The target is a YheU family protein from Planctomycetota.

Target sequence: MKIPHTQVSAEALRAIVEEFVTRDGTDYTHVAQRISDVYGLLKTGDAELHFDAETNSCNIVMRST

Starting binder sequence: MSKEEKRKLFISIVHAVFIQKAKDTKKNYKKDLKKAKSKKEKEKVRKKYEKIFVKINKWFEKVIKSVAPDLSSKQIGAIATNFLIETKKLIFN

Predicted starting complex, target first:
């Protein structure tokens, strides 16, 4: 299910993005830049928030045109 | 989608995100415990992750308030308490 990133609160969006960019890594040296890059992709529409209730997962995916 | 349905959806999304943060915390806690060689070192690891657990729960409550501003302090407190109990068990058994 696509979730418009503009319909969640700024606080929720930050928590979603931060969890996503740190999910498989422990290197915090570049987290701020990766967060900024994801915000940019969401703003341009190149990436989207998706929520799957069956797996209870929230992901940021590249938009397939 | 009704206002109530949207609120429930967003609470579910926040819960899913923060459960994943707690699972990652558990993984890192278990990893650091394996590296600890003494009871003193294991206690330092436990205290480190107790601080992280507290921060995760404070952040969760703030985010829940932000997506459900129409809920009372009592309702927010119940959600936060249930999450705290759930994640304490998840991370520390």
């Amino acid at each position: 299910m696509k979730i418009p990133h503009t319909q969640v609160s700024a606080e929720a969006l930050r928590a979603i993005v931060e969890e996503f960019v740190t999910r498989d890594g422990t290197d915090y040296t570049h987290v701020a830049q990766r967060i900024s890059d994801v915000y940019g992709l969401l703003k341009t529409g190149d990436a989207e928030l998706h929520f799957d209730a069956e797996t209870n997962s929230c992901n940021i995916v590249m938009r397939s045109t | 989608m009704s206002k109530e349905e949207k609120r429930k959806l967003f609470i579910s999304i926040v819960h899913a995100v923060f459960i994943q943060k707690a699972k990652d915390t558990k993984k890192n806690y278990k990893k650091d415990l394996k590296k600890a060689k003494s009871k003193k070192e294991k206690e330092k690891v436990r205290k480190k992750y107790e601080k992280i657990f507290v921060k995760i729960n404070k952040w969760f409550e703030k985010v829940i308030k932000s997506v459900a501003p129409d809920l009372s302090s009592k309702q927010i407190g119940a959600i936060a308490t249930n999450f705290l109990i759930e994640t304490k068990k998840l991370i520390f058994n």

Every structure and every verdict on binding here was predicted by computation, not measured.

## Variant 1: L9F

Binder L9, in helix 1, packed against target M1 and F51. The L9F variant was predicted to bind far less avidly than the starting design. No reliable pose emerged, perhaps because the ring was too bulky for leucine's place.

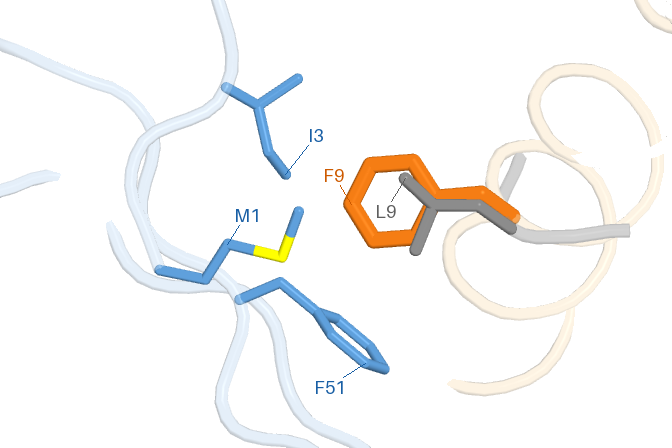
L9F near target M1, I3 and F51, with the old side chain gray, the new one orange and target residues blue. Here and below, any dashes link polar atoms that lie close in one sampled model; the discussion ignores those that don't recur across predictions.

## Variant 2: K6L/K8D/W59D

In helix 1, K6 grazed target Q7 and K8 had no steady partner, while W59 in helix 2 lay against target A15 and E18. Per the model, K6L/K8D/W59D probably impaired recognition severely. The binder could not be placed with confidence. Trading a large ring for an acid beside target E18 is a plausible cause, though no replacement was tested alone.

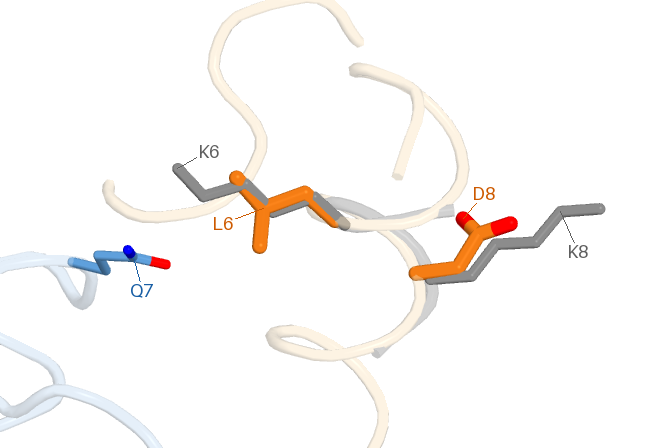
K6L and K8D near target Q7, overlaid on the earlier design's pose.

## Variant 3: K21E

K21, in helix 1, rested on target A15 and E19. Reversing its charge seemed to hurt predicted binding badly. The docking became uncertain, probably because target E18 and E19 repelled the glutamate.

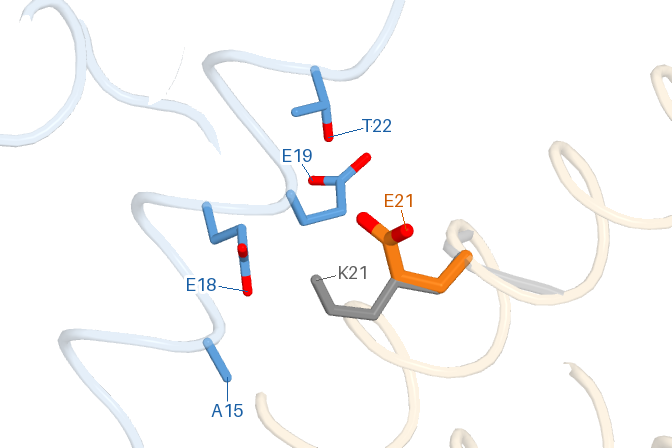
K21E overlaid on the earlier pose, with target A15, E18, E19 and T22.

## Variant 4: K31R/W59Y/I85E

Neither K31 in helix 1 nor I85 in helix 3 touched the target consistently, whereas W59 packed against target A15 and E18. This variant was predicted to bind more avidly than the start, and became the working design with all three replacements. Y59 kept the A15 contact and hydrogen-bonded to E18, while R31 and E85 stayed off the interface. The tyrosine hydroxyl is an attractive explanation, but its share was not isolated.

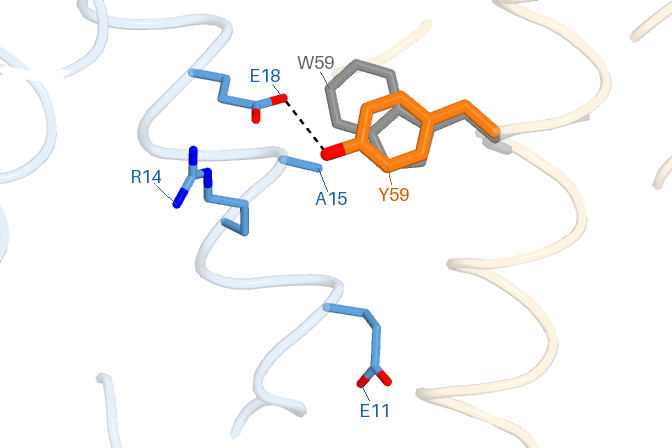
W59Y beside target E11, R14, A15 and E18.

## Variant 5: I13F/K27A/S66M

In helix 1, I13 sat among target I3, I16, F51 and C58, and K27 brushed target D24. S66, in helix 2, hydrogen-bonded to target S9 and lay against E11. In the model, these replacements probably left recognition far poorer than in the working design. No dependable pose was found. Crowding at position 13 or loss of the serine hydroxyl could each be responsible.

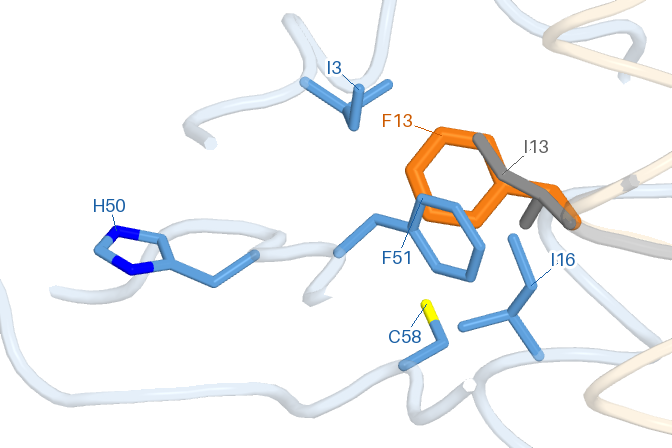
I13F overlaid on the earlier pose, among target I3, I16, H50, F51 and C58.

## Variant 6: D24R

Binder D24, in helix 1, lightly touched target T22, R23 and D24, and in the starting design had lain near the like charge of target E19. D24R appeared to help predicted binding and was carried into the working design. The arginine only skimmed target residues 22 to 25, but binder K21 gained packing against target A15 and a salt bridge to E18. Removing a negative charge from this acidic neighborhood may have let the helix settle better.

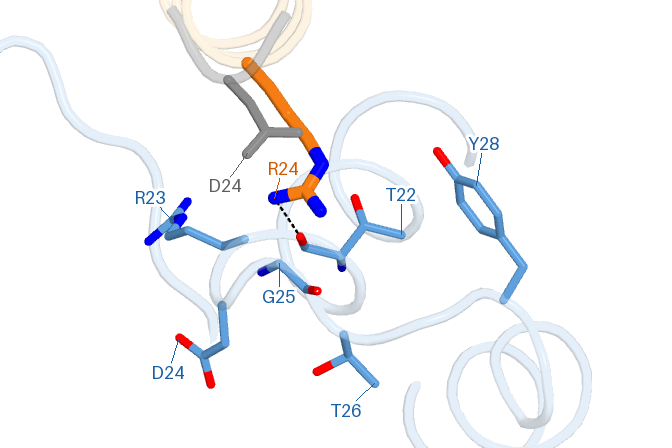
D24R beside target T22, R23, D24, G25, T26 and Y28.

## Variant 7: L84E

L84, in helix 3, made no lasting contact with the target. L84E was expected to bind about as well as the working design, and was not kept. The glutamate found no partner either, which probably explains the indifference.

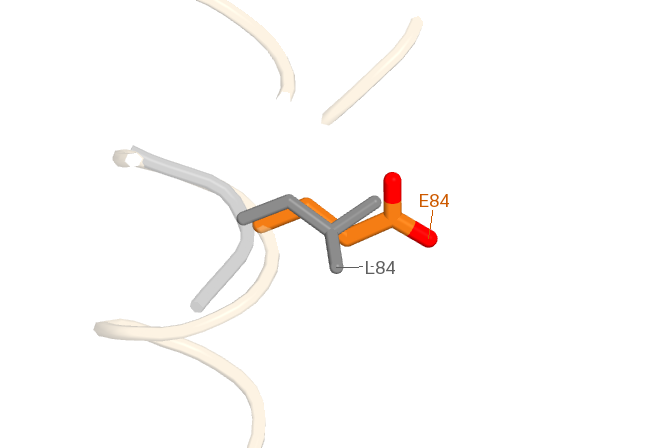
L84E, with no target residue near enough to draw.

## Variant 8: R24L

Binder R24 made only glancing contact with target T22, R23, D24 and G25. By the model's account, R24L probably left recognition intact, and the working design retained arginine. Leucine packed against target G25. Since a neutral side chain served equally well, the earlier gain likely came from losing the aspartate more than from adding a positive charge.

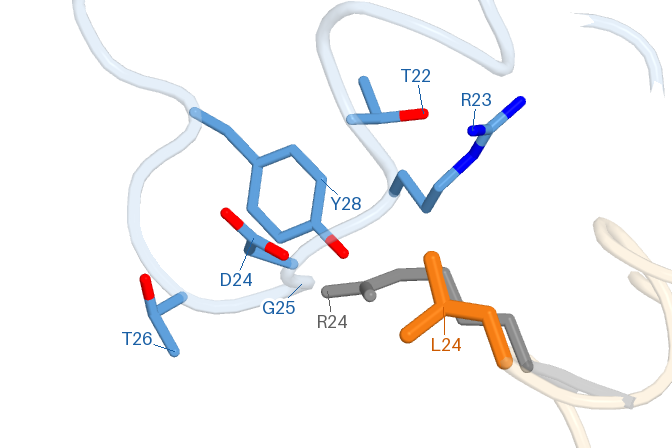
R24L beside target T22, R23, D24, G25, T26 and Y28.

## Variant 9: F10Y

F10, in helix 1, lay against target loop residues Q7 and V8. F10Y looked neutral for predicted binding, so phenylalanine stayed. Tyrosine preserved the packing and added hydrogen bonds to the side chain and backbone of Q7. These may simply have replaced bonds to water, for little net gain.

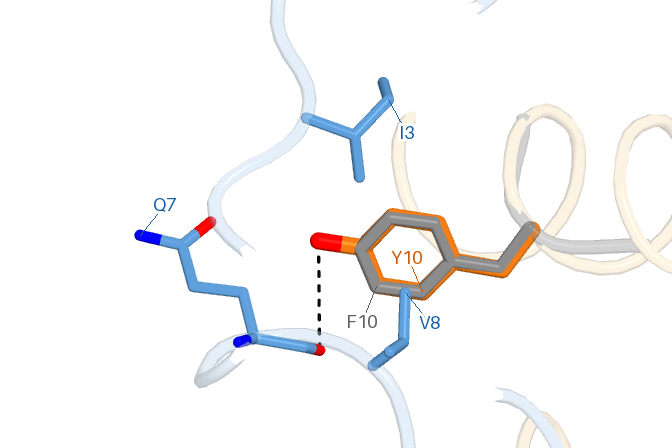
F10Y with target I3, Q7 and V8.

## Variant 10: I13L

I13 occupied the hydrophobic patch formed by target I3, I16, F51 and C58. The I13L variant was predicted to bind about as avidly as the working design, and was not adopted. Leucine reached the same partners, and binder V17 picked up a contact with target C58. The patch apparently accepted either aliphatic shape at this size.

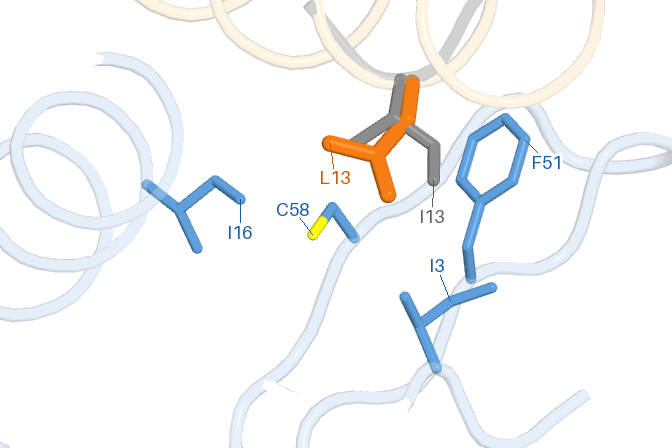
I13L among target I3, I16, F51 and C58.

## Variant 11: F18L

F18, in helix 1, packed against target A15. Per the model, F18L probably damaged recognition heavily. No convincing complex was obtained. So modest a contact hardly explains this, though the ring may also have supported the binder's own helices.

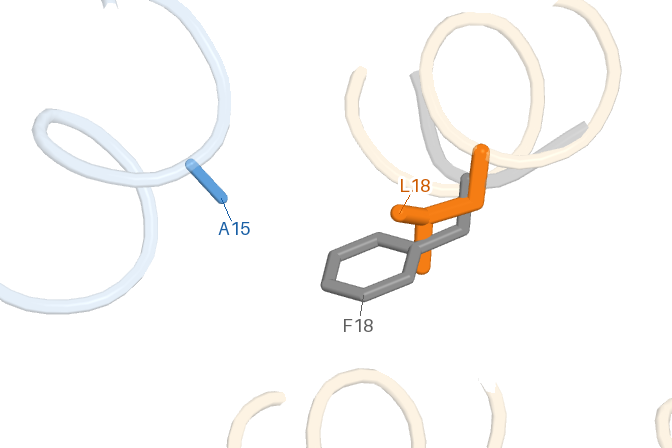
F18L overlaid on the earlier pose, next to target A15.

## Variant 12: L9F

L9F was tried again, now in the working design, where L9 still met target M1 and F51. It seemed to hurt predicted binding, though less drastically than before. This time a pose emerged: F9 touched target M1 but not F51, and binder I13 lost target I16 and C58. The ring probably wedged the helix away from the hydrophobic patch.

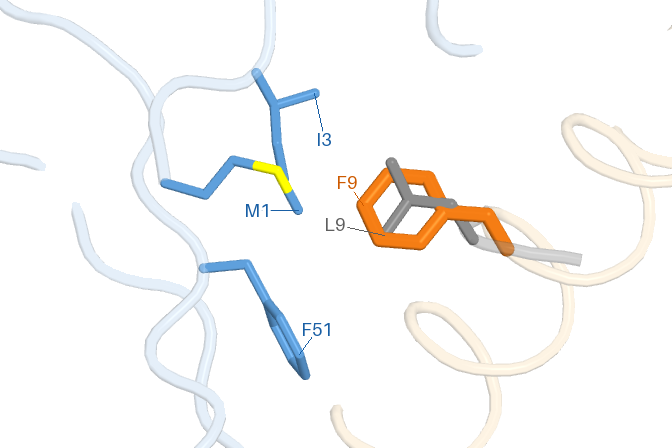
L9F near target M1, I3 and F51.

## Variant 13: L9Y

Tyrosine next replaced the same leucine against target M1 and F51. The L9Y variant was expected to bind far less avidly than the working design. Y9 kept both partners, yet binder I13 again lost target I16 and C58, and binder K21 lost target A15. An aromatic ring here seemed to be accommodated at the expense of packing farther along the helix.

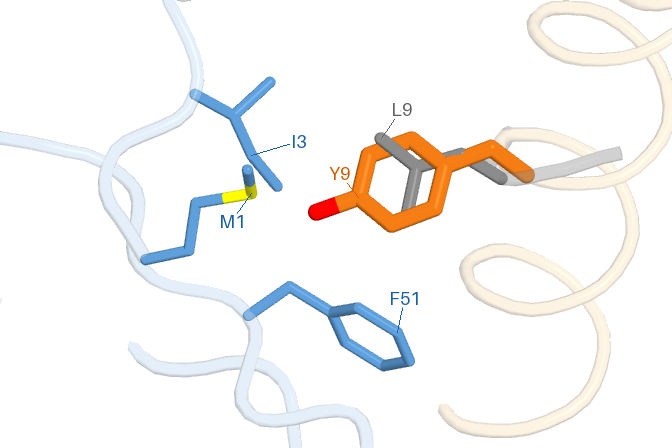
L9Y near target M1, I3 and F51.

## Variant 14: A16T/V17L/Q20Y

Along helix 1, A16 touched target N56, V17 packed against target I16 and E19, and Q20 also leaned on E19. In the model, A16T/V17L/Q20Y probably weakened recognition greatly. The binder's position was left unresolved. Enlarging all three side chains may have overfilled a close-fitting face, but none can be singled out.

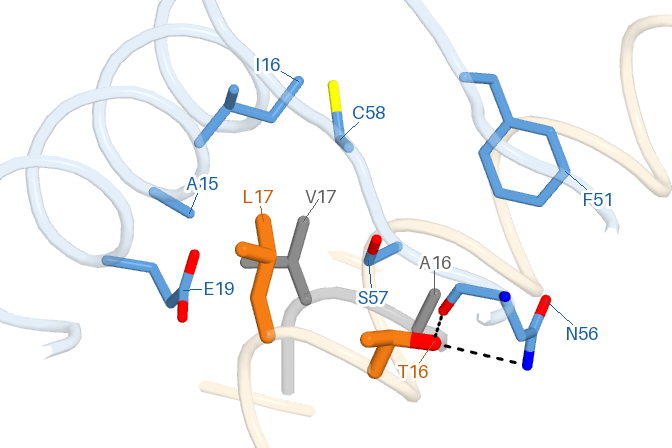
V17L and A16T with target A15, I16, E19, F51, N56, S57 and C58.

## Variant 15: M1Y/V14I/K21R

The binder's terminal M1 grazed the target's M1, and V14 in helix 1 grazed target A12. K21 packed against target A15 and E19 and formed a salt bridge with E18. Together, the replacements appeared to hurt predicted binding badly. Y1 and I14 now packed against their respective partners, while R21 kept the salt bridge but lost the A15 and E19 contacts. That lost packing may have mattered, although the added bulk at positions 1 and 14 could also be to blame.

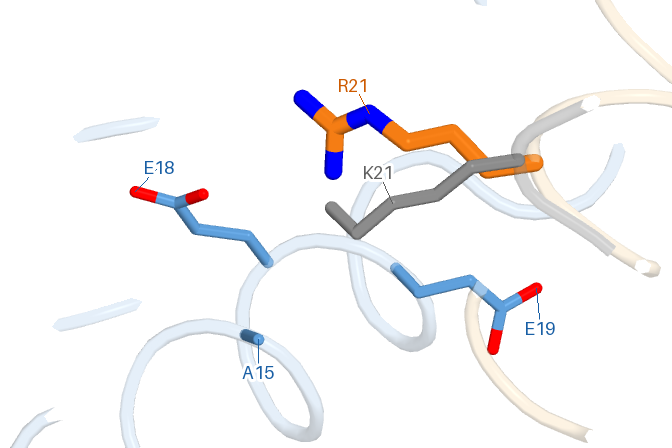
K21R beside target A15, E18 and E19.

## Variant 16: V17A

Binder V17 lay against target I16 and E19. The V17A variant was predicted to bind much less avidly than the working design. Alanine still reached I16 but not E19, and binder K21 came away from target A15. Removing the two methyl groups probably left the middle of the interface underpacked.

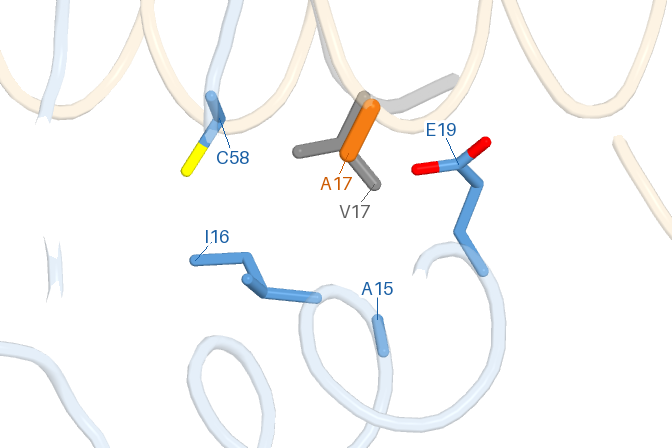
V17A with target A15, I16, E19 and C58.

## Variant 17: K6Y/I13W/V67D

K6 brushed target Q7, I13 filled the patch of target I3, I16, F51 and C58, and V67 in helix 2 lightly touched target S9 and A12. Per the model, K6Y/I13W/V67D probably impaired recognition severely. No trustworthy pose resulted. Tryptophan may have been too large for the patch, or aspartate poorly suited to the interface edge, but the effects were not separated.

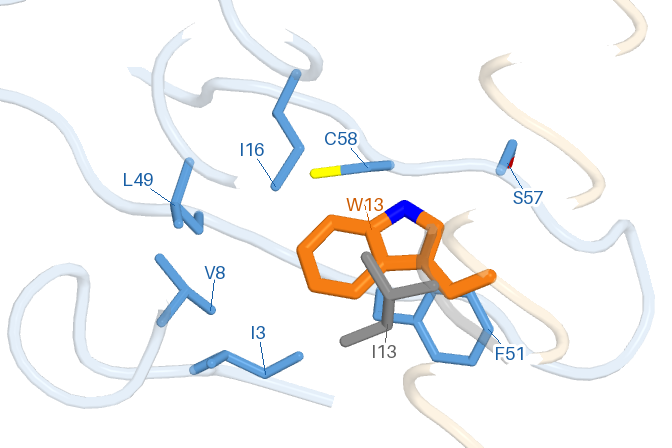
I13W among target I3, V8, I16, L49, F51, S57 and C58.

## What the target wants

The best design was variant 6, which carried D24R/K31R/W59Y/I85E and was predicted to bind far better than the start.

Final binder sequence: MSKEEKRKLFISIVHAVFIQKAKRTKKNYKRDLKKAKSKKEKEKVRKKYEKIFVKINKYFEKVIKSVAPDLSSKQIGAIATNFLEETKKLIFN

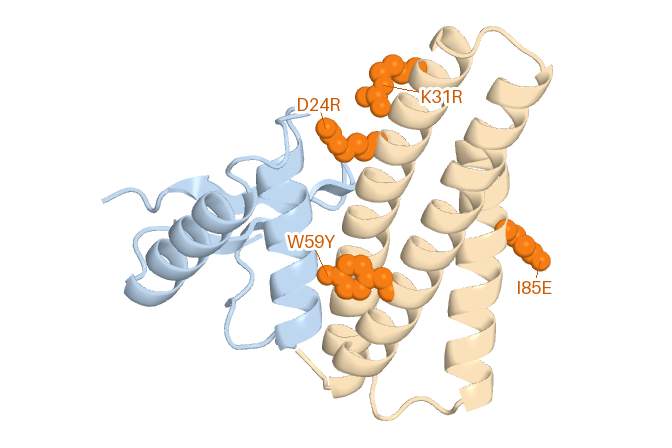
The final complex, with the target pale blue, the binder pale orange and side chains that differ from the start as orange spheres.

The predictions favor closely fitted hydrophobic side chains along binder helix 1: leucine at 9 against target M1 and F51, isoleucine or leucine at 13 in the I3, I16, F51 and C58 patch, and valine at 17 against I16 and E19. They favor phenylalanine at 18 over target A15, and accept phenylalanine or tyrosine at 10.

Facing target E18 and E19, they favor lysine at binder position 21, which offers both packing and charge, and a non-acidic residue such as arginine or leucine at 24. From helix 2, Y59 supplied a hydrogen bond to target E18, though it was never tested alone. Binder A16, Q20, V63 and S66 completed the interface, with their individual needs unresolved.

The predictions argue against rings at position 9, acids at 21 or 24, and the smaller alanine at 17 or leucine at 18. Aromatics at 13 and aspartate at 59 are also suspect, but appeared only alongside other replacements.